Fitting a Helical Minibinder to a Greasy, Aromatic Lipocalin Surface

A binder for this site has to solve two chemical problems at once. Much of the surface is greasy, built from leucine, proline, phenylalanine and tryptophan, and rewards side chains that fill space without exposing polar groups. Arginine, glutamate and histidine lie close by, however, and the strands offer backbone groups that want hydrogen-bonding partners. The target is a lipocalin family protein from Leucobacter allii, and the binder is a 64-residue minibinder of three helices. Every structure and every change in binding described here was calculated by a structure prediction model that scored the interface; nothing was measured, and whether any of these designs really binds is unknown.

Target sequence: MGEETGVRSVEAFELDCYLGLWYELGRLPLRFEDDGAVDVTAEYRLREDGAVEVDNRCIDAAGEPTQALGRAEPDPEHPGRLRVSFLPAGLRWIPFTHADYWVLALADGYGAALVGTPDRRHLWLLSREPRLDPATAGRLLAVATAQGYALERWIETPQSGGRVDDARLEEA
Starting binder sequence: MSPEERREYERALEEAGRKIAEFMRDNPDASDAEIRAVIKALFQAVLRRFPTPNMKLFYELPFA

Predicted complex (target, then binder):
């Protein structure tokens, strides 16, 4: 039997302040996001049913604009934790298909966020702007290191300053 | 992924979903571990058939 995680999420979290557009500035490698993805963004919007609509976009390594739509549900017992699914809506009933999404740290004013998974396999640095002050980024990444994440495979995500919008997706 | 390839991918996911529902209906006493294994096997089979789909849908899933 494996040990429970020692990863800790933020104890204070205001979902309304977390909504909107985020630029990914860095990540640990993902199974299905190639290492060459650029202009990676996530946009979070509150749905009428209280869940969060997730709209992830990027330019893939082949230069193609991409979009993945998902749904995140806050954990009522842990404010900074959500469960996310990118399965089509008709298949989201299937158990054991949600991914953990834990906010590990926030910069002042929700200007940047560190997000990870309790197994330490996945980690993202998110920012409201396509760039982030190096001292702030360093402080956030230090939280990951202090909680046992290994950063030697850290990928700095290139951000051109543009983003994949609906027009780009329609042209693809 | 072309529109045709995306449609085929979505149909494969729907077929996997139907098989999962059938398994759960036919095996009401299945343990969480047994259900998880079936789900994993069926979705991994879909991913093997479509190795270059737009996979943002799956990079957050616990199918490692």

In the starting model, the binder's helices 1 and 2 covered the target's loop from W93 to F96, with L13 on P88 and F43 on L87 and I94. Helix 3 ran past the strands: its Y59 touched L30 and E33, its E60 lay on F86 and W124, and its K56 formed a salt bridge with E33. This design was the first baseline.

The first mutant carried G17F in helix 1, F43W in helix 2, and N54T and L57Y in helix 3. Put simply, the four substitutions together were predicted to make this binder stick to the target less tightly. F17 gained contacts with L87, L91, I94 and T97, but W43 left L87 and I94 for F32, and T54 gave up N54's contact with T66. Y57 made only slight contact with F86. The binder also shifted, and L13 and I39 lost their places on P88, I94 and P95. The added bulk of F17 and W43 may have been hard to fit, though the group cannot be separated. The baseline stayed as it was.

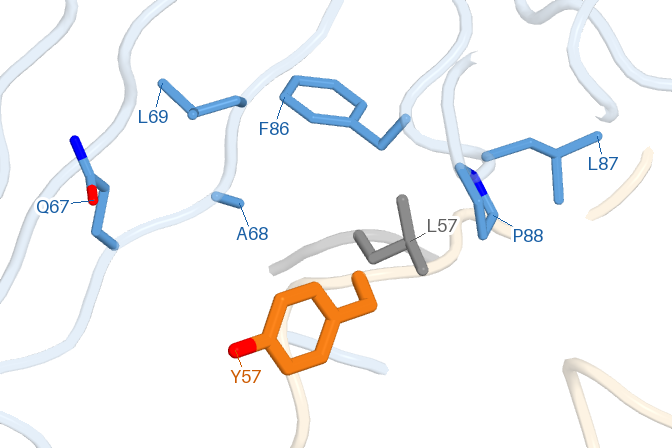
L57Y beside target residues Q67, A68, L69, F86, L87 and P88, with the old side chain in gray, the new one in orange and the target in blue. In every panel, a dashed line is a polar contact in that particular model; the text counts only contacts that most of the models share.

The next mutant combined F58L, Y59L, E60G and F63V, all in helix 3. According to the prediction, this set made the binder far better at holding the target. L59 left L30 and E33 and packed against F86, A99 and W124, a greasy group that plausibly suits leucine better than tyrosine with its polar hydroxyl. L58 moved from F32 to R31, G60 kept only light contacts, and V63 had no steady one. Elsewhere N54 gained a hydrogen bond to T66. The four substitutions were not tested apart, so the credit is shared. All four were carried forward in the new baseline.

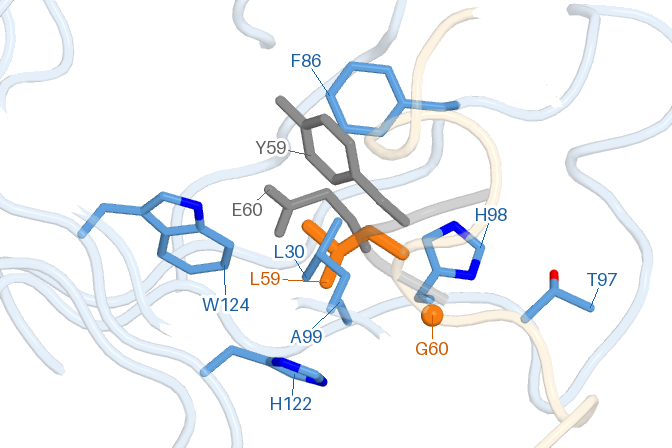
Y59L and E60G beside target residues L30, F86, T97, H98, A99, H122 and W124.

L13Y in helix 1 was then paired with L61Y in helix 3. The predicted affinity of the L13Y/L61Y variant, set against the baseline, came out far behind. Y13 moved from P88 to L91, and Y61 gave up L87 and T97 for F96. The pose shifted, costing I20 its contact with W93 and P53 its contact with T66. Tyrosine is larger and more polar than leucine, which may have disturbed both greasy contacts. The baseline was kept.

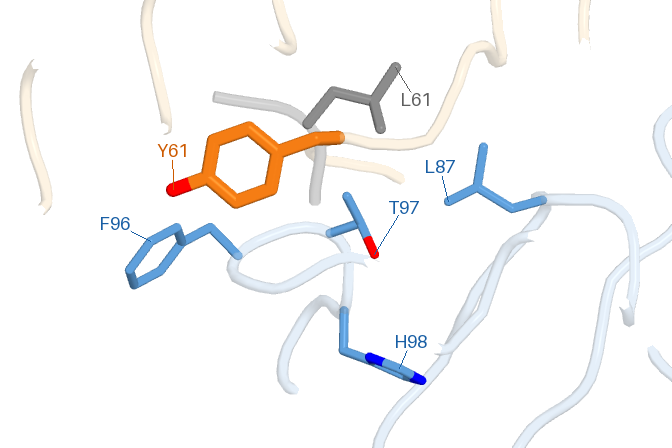
L61Y beside target residues L87, F96, T97 and H98.

The next mutant carried L13I, R36V, F43W and P53D, spread over all three helices. Put simply, it was predicted to stick to the target much less tightly. In the baseline these positions had touched P88, F96, L87 and T66 respectively. The model could not place the mutant reliably, so there are no new contacts to read and no sound way to say which substitution did the harm. The baseline was unchanged.

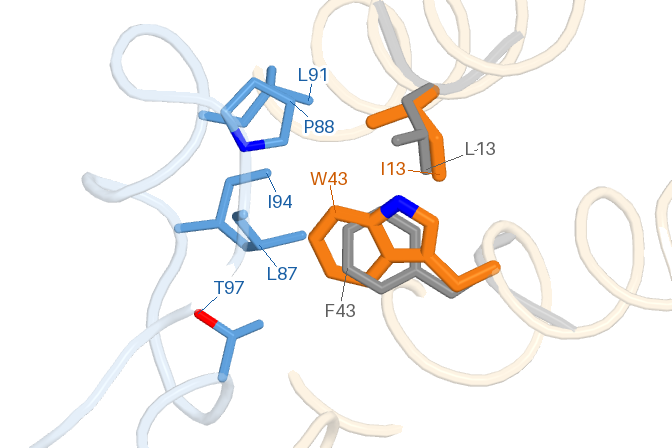
F43W and L13I, laid onto the earlier design's pose, beside target residues L87, P88, L91, I94 and T97.

K56Y and L61W, both in helix 3, came next. According to the prediction, the pair made the binder much worse at holding the target. K56 had formed a salt bridge with the target's E24 and packed on N56, F86 and W124; Y56 lay on L30 and E33 instead. W61 kept only a slight touch on T97. Tyrosine carries no positive charge to replace the lysine's, a likely part of the loss, but the two substitutions were not separated. The baseline stood.

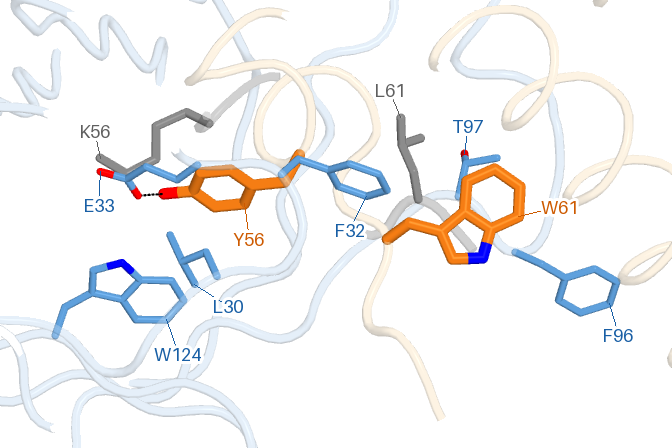
K56Y and L61W, with the old binder laid onto the new pose, beside target residues L30, F32, E33, F96, T97 and W124.

The next mutant joined I35Y in helix 2 to L59Y in helix 3. Its predicted affinity, set against the baseline, came out far behind. Y35 stayed on F96, as I35 had been, but Y59 kept only F86 and lost A99 and W124. P53 and N54 also lost contacts with T66 and A68. The polar hydroxyl of tyrosine is again a plausible poor match for the greasy group that L59 had filled. The mutant was not carried forward.

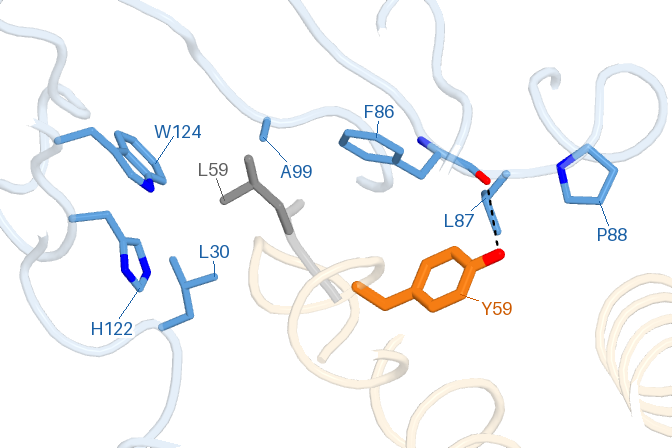
L59Y beside target residues L30, F86, L87, P88, A99, H122 and W124.

I20V in helix 1 and G60E in helix 3 followed. Put simply, the two were predicted to make this binder hold on much less tightly. V20 only grazed W93 and I94, where I20 had packed firmly, an understandable result of a smaller side chain. E60 lay lightly by R31, without a firm contact. N54 also lost its hydrogen bond to T66. The baseline was retained, with G60.

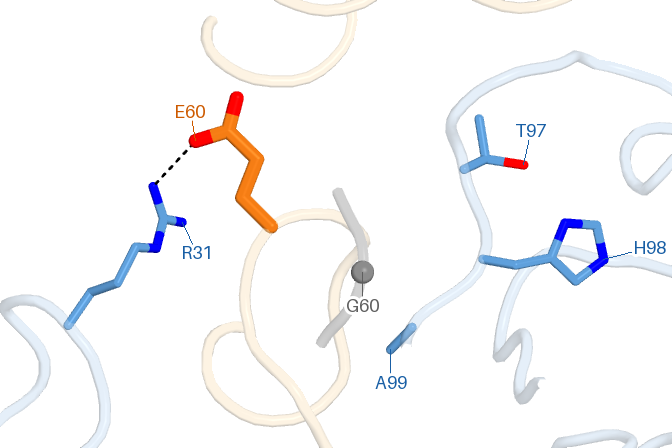
G60E beside target residues R31, T97, H98 and A99.

L13Y returned, this time with L61F. According to the prediction, the combination made the binder much worse at holding the target. Y13 reached L87 and L91 but left P88, while F61 found no steady partner in place of L87 and T97. I20, P53 and N54 lost contacts as the pose shifted. F61 has no hydroxyl, so polarity alone would not account for the trouble with aromatics at this position; their size may matter too. The baseline did not change.

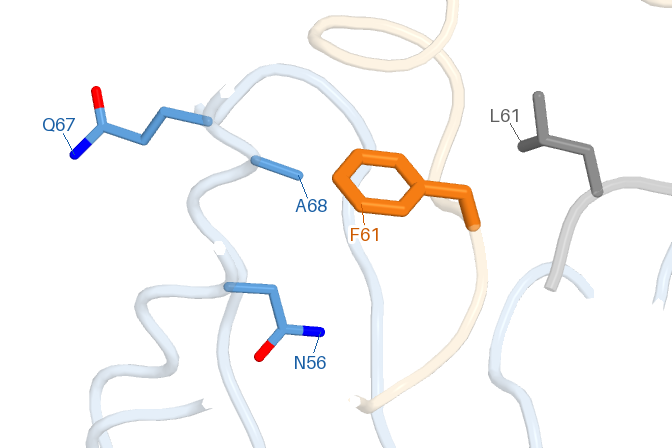
L61F, with the old binder laid onto the new pose, beside target residues N56, Q67 and A68.

A21E in helix 1 was combined with L59F in helix 3. The predicted affinity of the A21E/L59F variant came out far behind that of the baseline. E21 still packed on W93, and F59 held F86 and W124 while exchanging A99 for L30. I20 lost W93, P53 lost T66 and M55 lost D35. An acid brought against a tryptophan is a doubtful trade, but the contacts at the two changed positions do not by themselves explain so large a drop. The baseline remained.

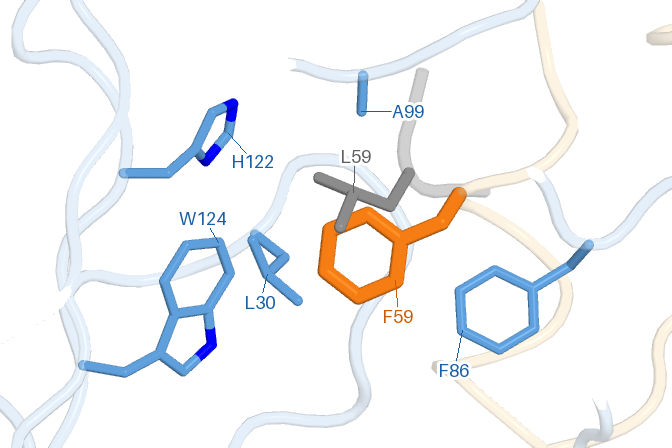
L59F beside target residues L30, F86, A99, H122 and W124.

The next mutant paired L61Y with A64L, near the binder's end. Put simply, it was predicted to stick to the target far less tightly. Y61 made a hydrogen bond to H122 and packed against it, but gave up L87 and T97. L64, like A64, had no steady contact. N54 lost its hydrogen bond to T66, and I20 lost W93. One new polar contact apparently did not repay the greasy ones given up. The baseline was kept.

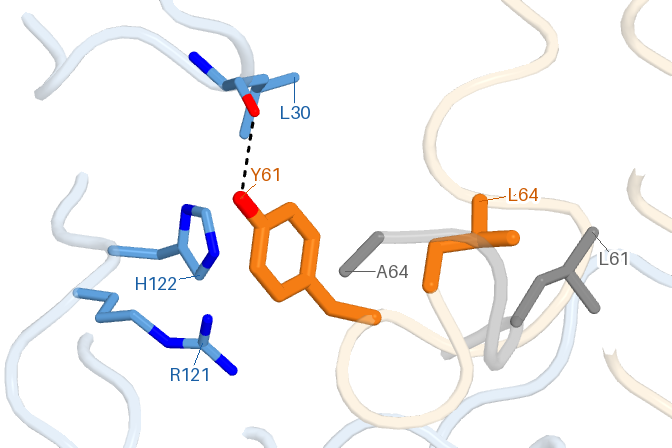
L61Y and A64L, with the old binder laid onto the new pose, beside target residues L30, R121 and H122.

E14A and A21G in helix 1 were then joined to L59M and G60E in helix 3. According to the prediction, the four made the binder much worse at holding the target. M59 lost F86, A99 and W124 altogether, G21 only brushed W93, and E60 lay lightly near L30, A99 and H122. K56 also lost its salt bridge with E24. Methionine is greasy but flexible, and may have settled less readily than leucine. The baseline was unchanged.

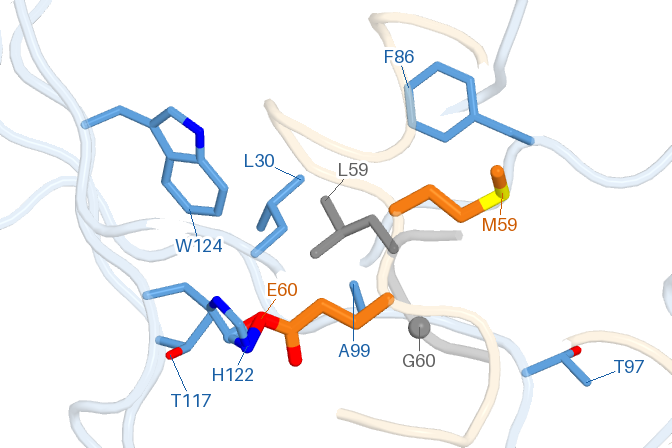
L59M and G60E beside target residues L30, F86, T97, A99, T117, H122 and W124.

M24I in helix 1 and R36F in helix 2 were tried together. The affinity of this variant was predicted to fall far behind the baseline's. Yet I24 kept P95 and added W93, and F36 stayed on F96. The losses lay elsewhere, where I20 left W93, M55 left D35 and K56 left N56. The contacts at the changed positions do not explain the result. The baseline stood.

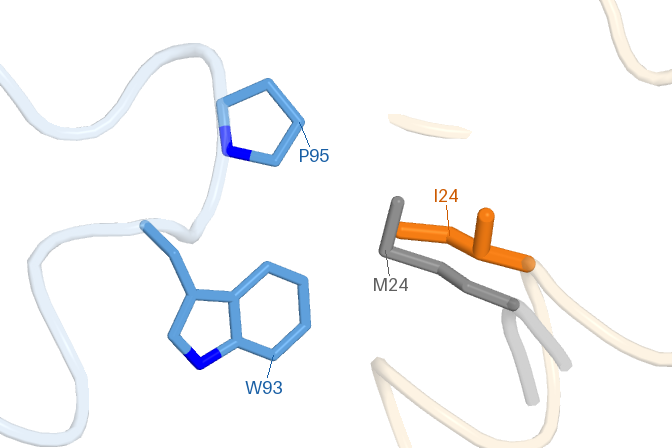
M24I beside target residues W93 and P95.

The next mutant carried L13M and L61W. Put simply, it was predicted to stick to the target much less tightly. M13 exchanged P88 for L91, while W61 kept both L87 and T97. The pose shifted, and I20, N54 and M55 lost contacts with W93, T66 and D35. Tryptophan's bulk may have forced that shift, but L13M could have contributed. Neither substitution was carried forward.

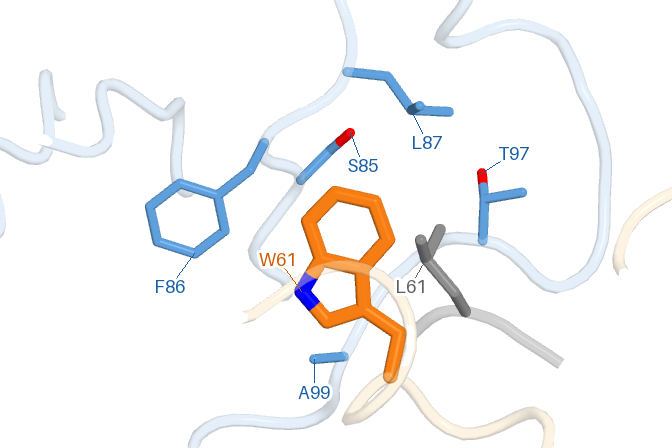
L61W beside target residues S85, F86, L87, T97 and A99.

L57Q and G60E, both in helix 3, came next. According to the prediction, the pair made the binder better at holding the target. Q57 kept A68, added F86 and made a hydrogen bond to N56. E60 packed on L30, R31 and F32, with side-chain hydrogen bonds to the backbone of R31 and F32 and a backbone hydrogen bond to R31. An acid beside an arginine is a sensible charge match. There were costs: K56 lost its salt bridge with E24, and K40 came near the like-charged R31. Q57 and E60 entered the baseline, though their shares cannot be divided. In the shifted pose, L61 now packed on A99, H122 and W124.

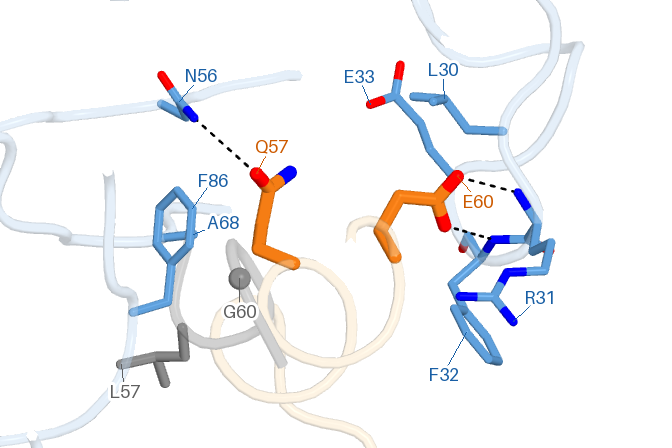
G60E and L57Q, with the old binder laid onto the new pose, beside target residues L30, R31, F32, E33, N56, A68 and F86.

P53R and L61E put a charge at each end of helix 3. The predicted affinity of the P53R/L61E variant, set against the new baseline, came out far behind. R53 lost P53's contacts with T66, Q67 and A68, and E61 gave up A99, H122 and W124 for a light touch on L30. A charged side chain is a poor substitute for leucine beside A99 and W124, which probably contributed. The baseline was kept.

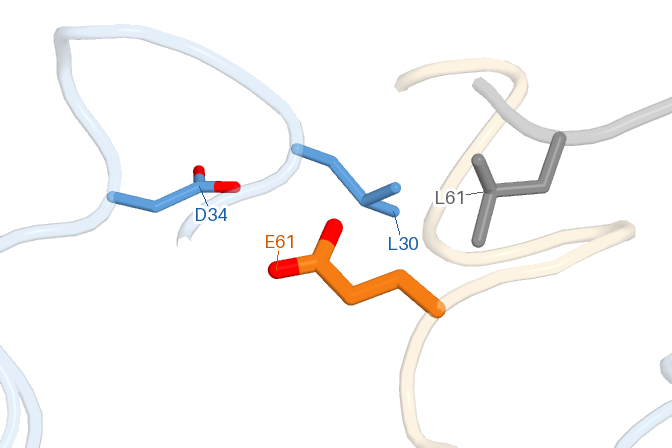
L61E, with the old binder laid onto the new pose, beside target residues L30 and D34.

P62N and V63F, neighbors near the end of helix 3, followed. Put simply, they were predicted to make this binder stick to the target more tightly. P62 had only brushed R31; N62 packed on T97 and A99, and its side chain made a hydrogen bond to the backbone of A99. F63 exchanged A99 for F96 and T97, a natural place for an aromatic ring. E60 also gained hydrogen bonds to H122, while Q57 lost its bond to N56. Both substitutions joined the baseline, with the credit undivided.

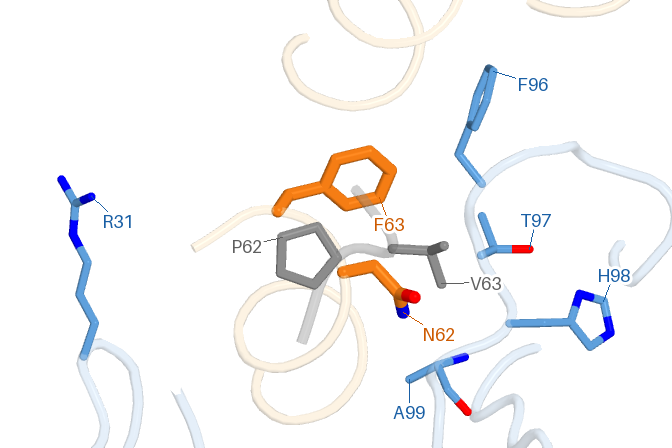
P62N and V63F beside target residues R31, F96, T97, H98 and A99.

L47I in helix 2 was paired with L61V in helix 3. According to the prediction, the pair made the binder worse at holding the target. I47 stayed on F32, as L47 had been. V61 kept A99 but lost F86, H122 and W124, as might be expected of a shorter side chain. N62's hydrogen bond moved from the backbone of A99 to that of H98, and E60 no longer packed on H122. The baseline stayed in place.

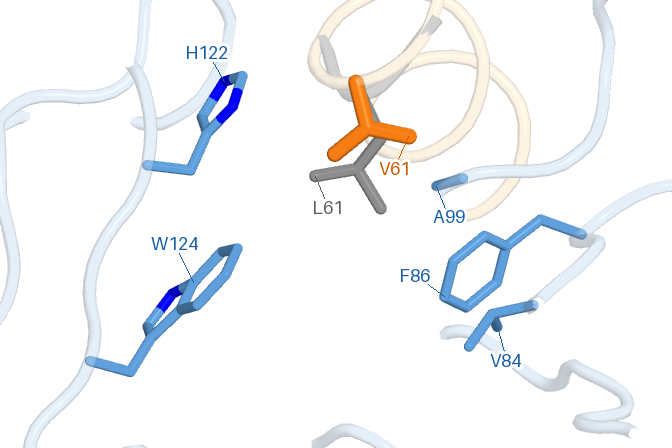
L61V beside target residues V84, F86, A99, H122 and W124.

The best design was therefore the P62N/V63F mutant, which also carried F58L, Y59L, L57Q and G60E. It was predicted to bind far better than the starting design.

Final binder sequence: MSPEERREYERALEEAGRKIAEFMRDNPDASDAEIRAVIKALFQAVLRRFPTPNMKQLLELNFA

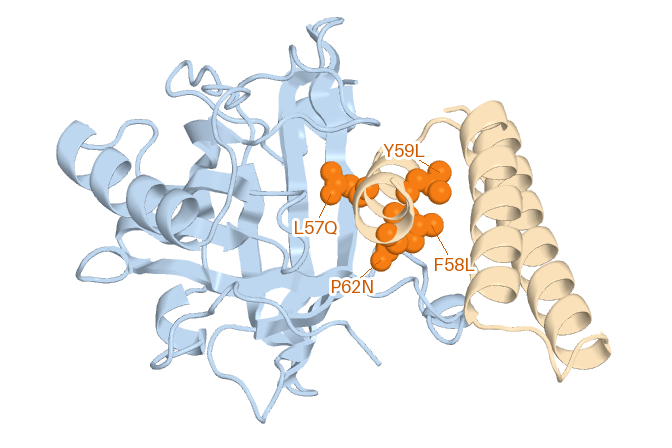
The whole modelled complex, with the target in pale blue, the binder in pale orange and the side chains that differ from the start as orange spheres.

What the predictions favor is a greasy base with a few well-placed polar groups. On helices 1 and 2, L13 covers P88 and L91, I20 and A21 meet W93, M24 and I39 hold P95, and F43 reaches L87 and I94. Replacements tried at 13, 20, 21, 24 and 43 all appeared in losing mutants, though always in company, so no single one is proven harmful.

In helix 3, position 61 wants leucine, which in the final model fills the space among F86, A99, H122 and W124. Tyrosine, tryptophan, phenylalanine, glutamate and valine all lost there, again always with a partner. Leucine is likewise favored at 59 over tyrosine, phenylalanine and methionine. P53 is best left to pack on T66, Q67 and A68, since both charged replacements were in losing mutants.

Polar groups are favored where they find partners: N54 on the backbone of L69 and F86, N62 on that of A99, and E60 near R31, F32 and H122. E60 depends on its setting, having failed alongside other substitutions before succeeding with Q57. An aromatic at 63 suits F96 and T97. The things to avoid are charge or excess bulk at 61, trimmed greasy side chains at 20 and 61, and any exchange that wins one new contact while shifting the binder off W93 and T66.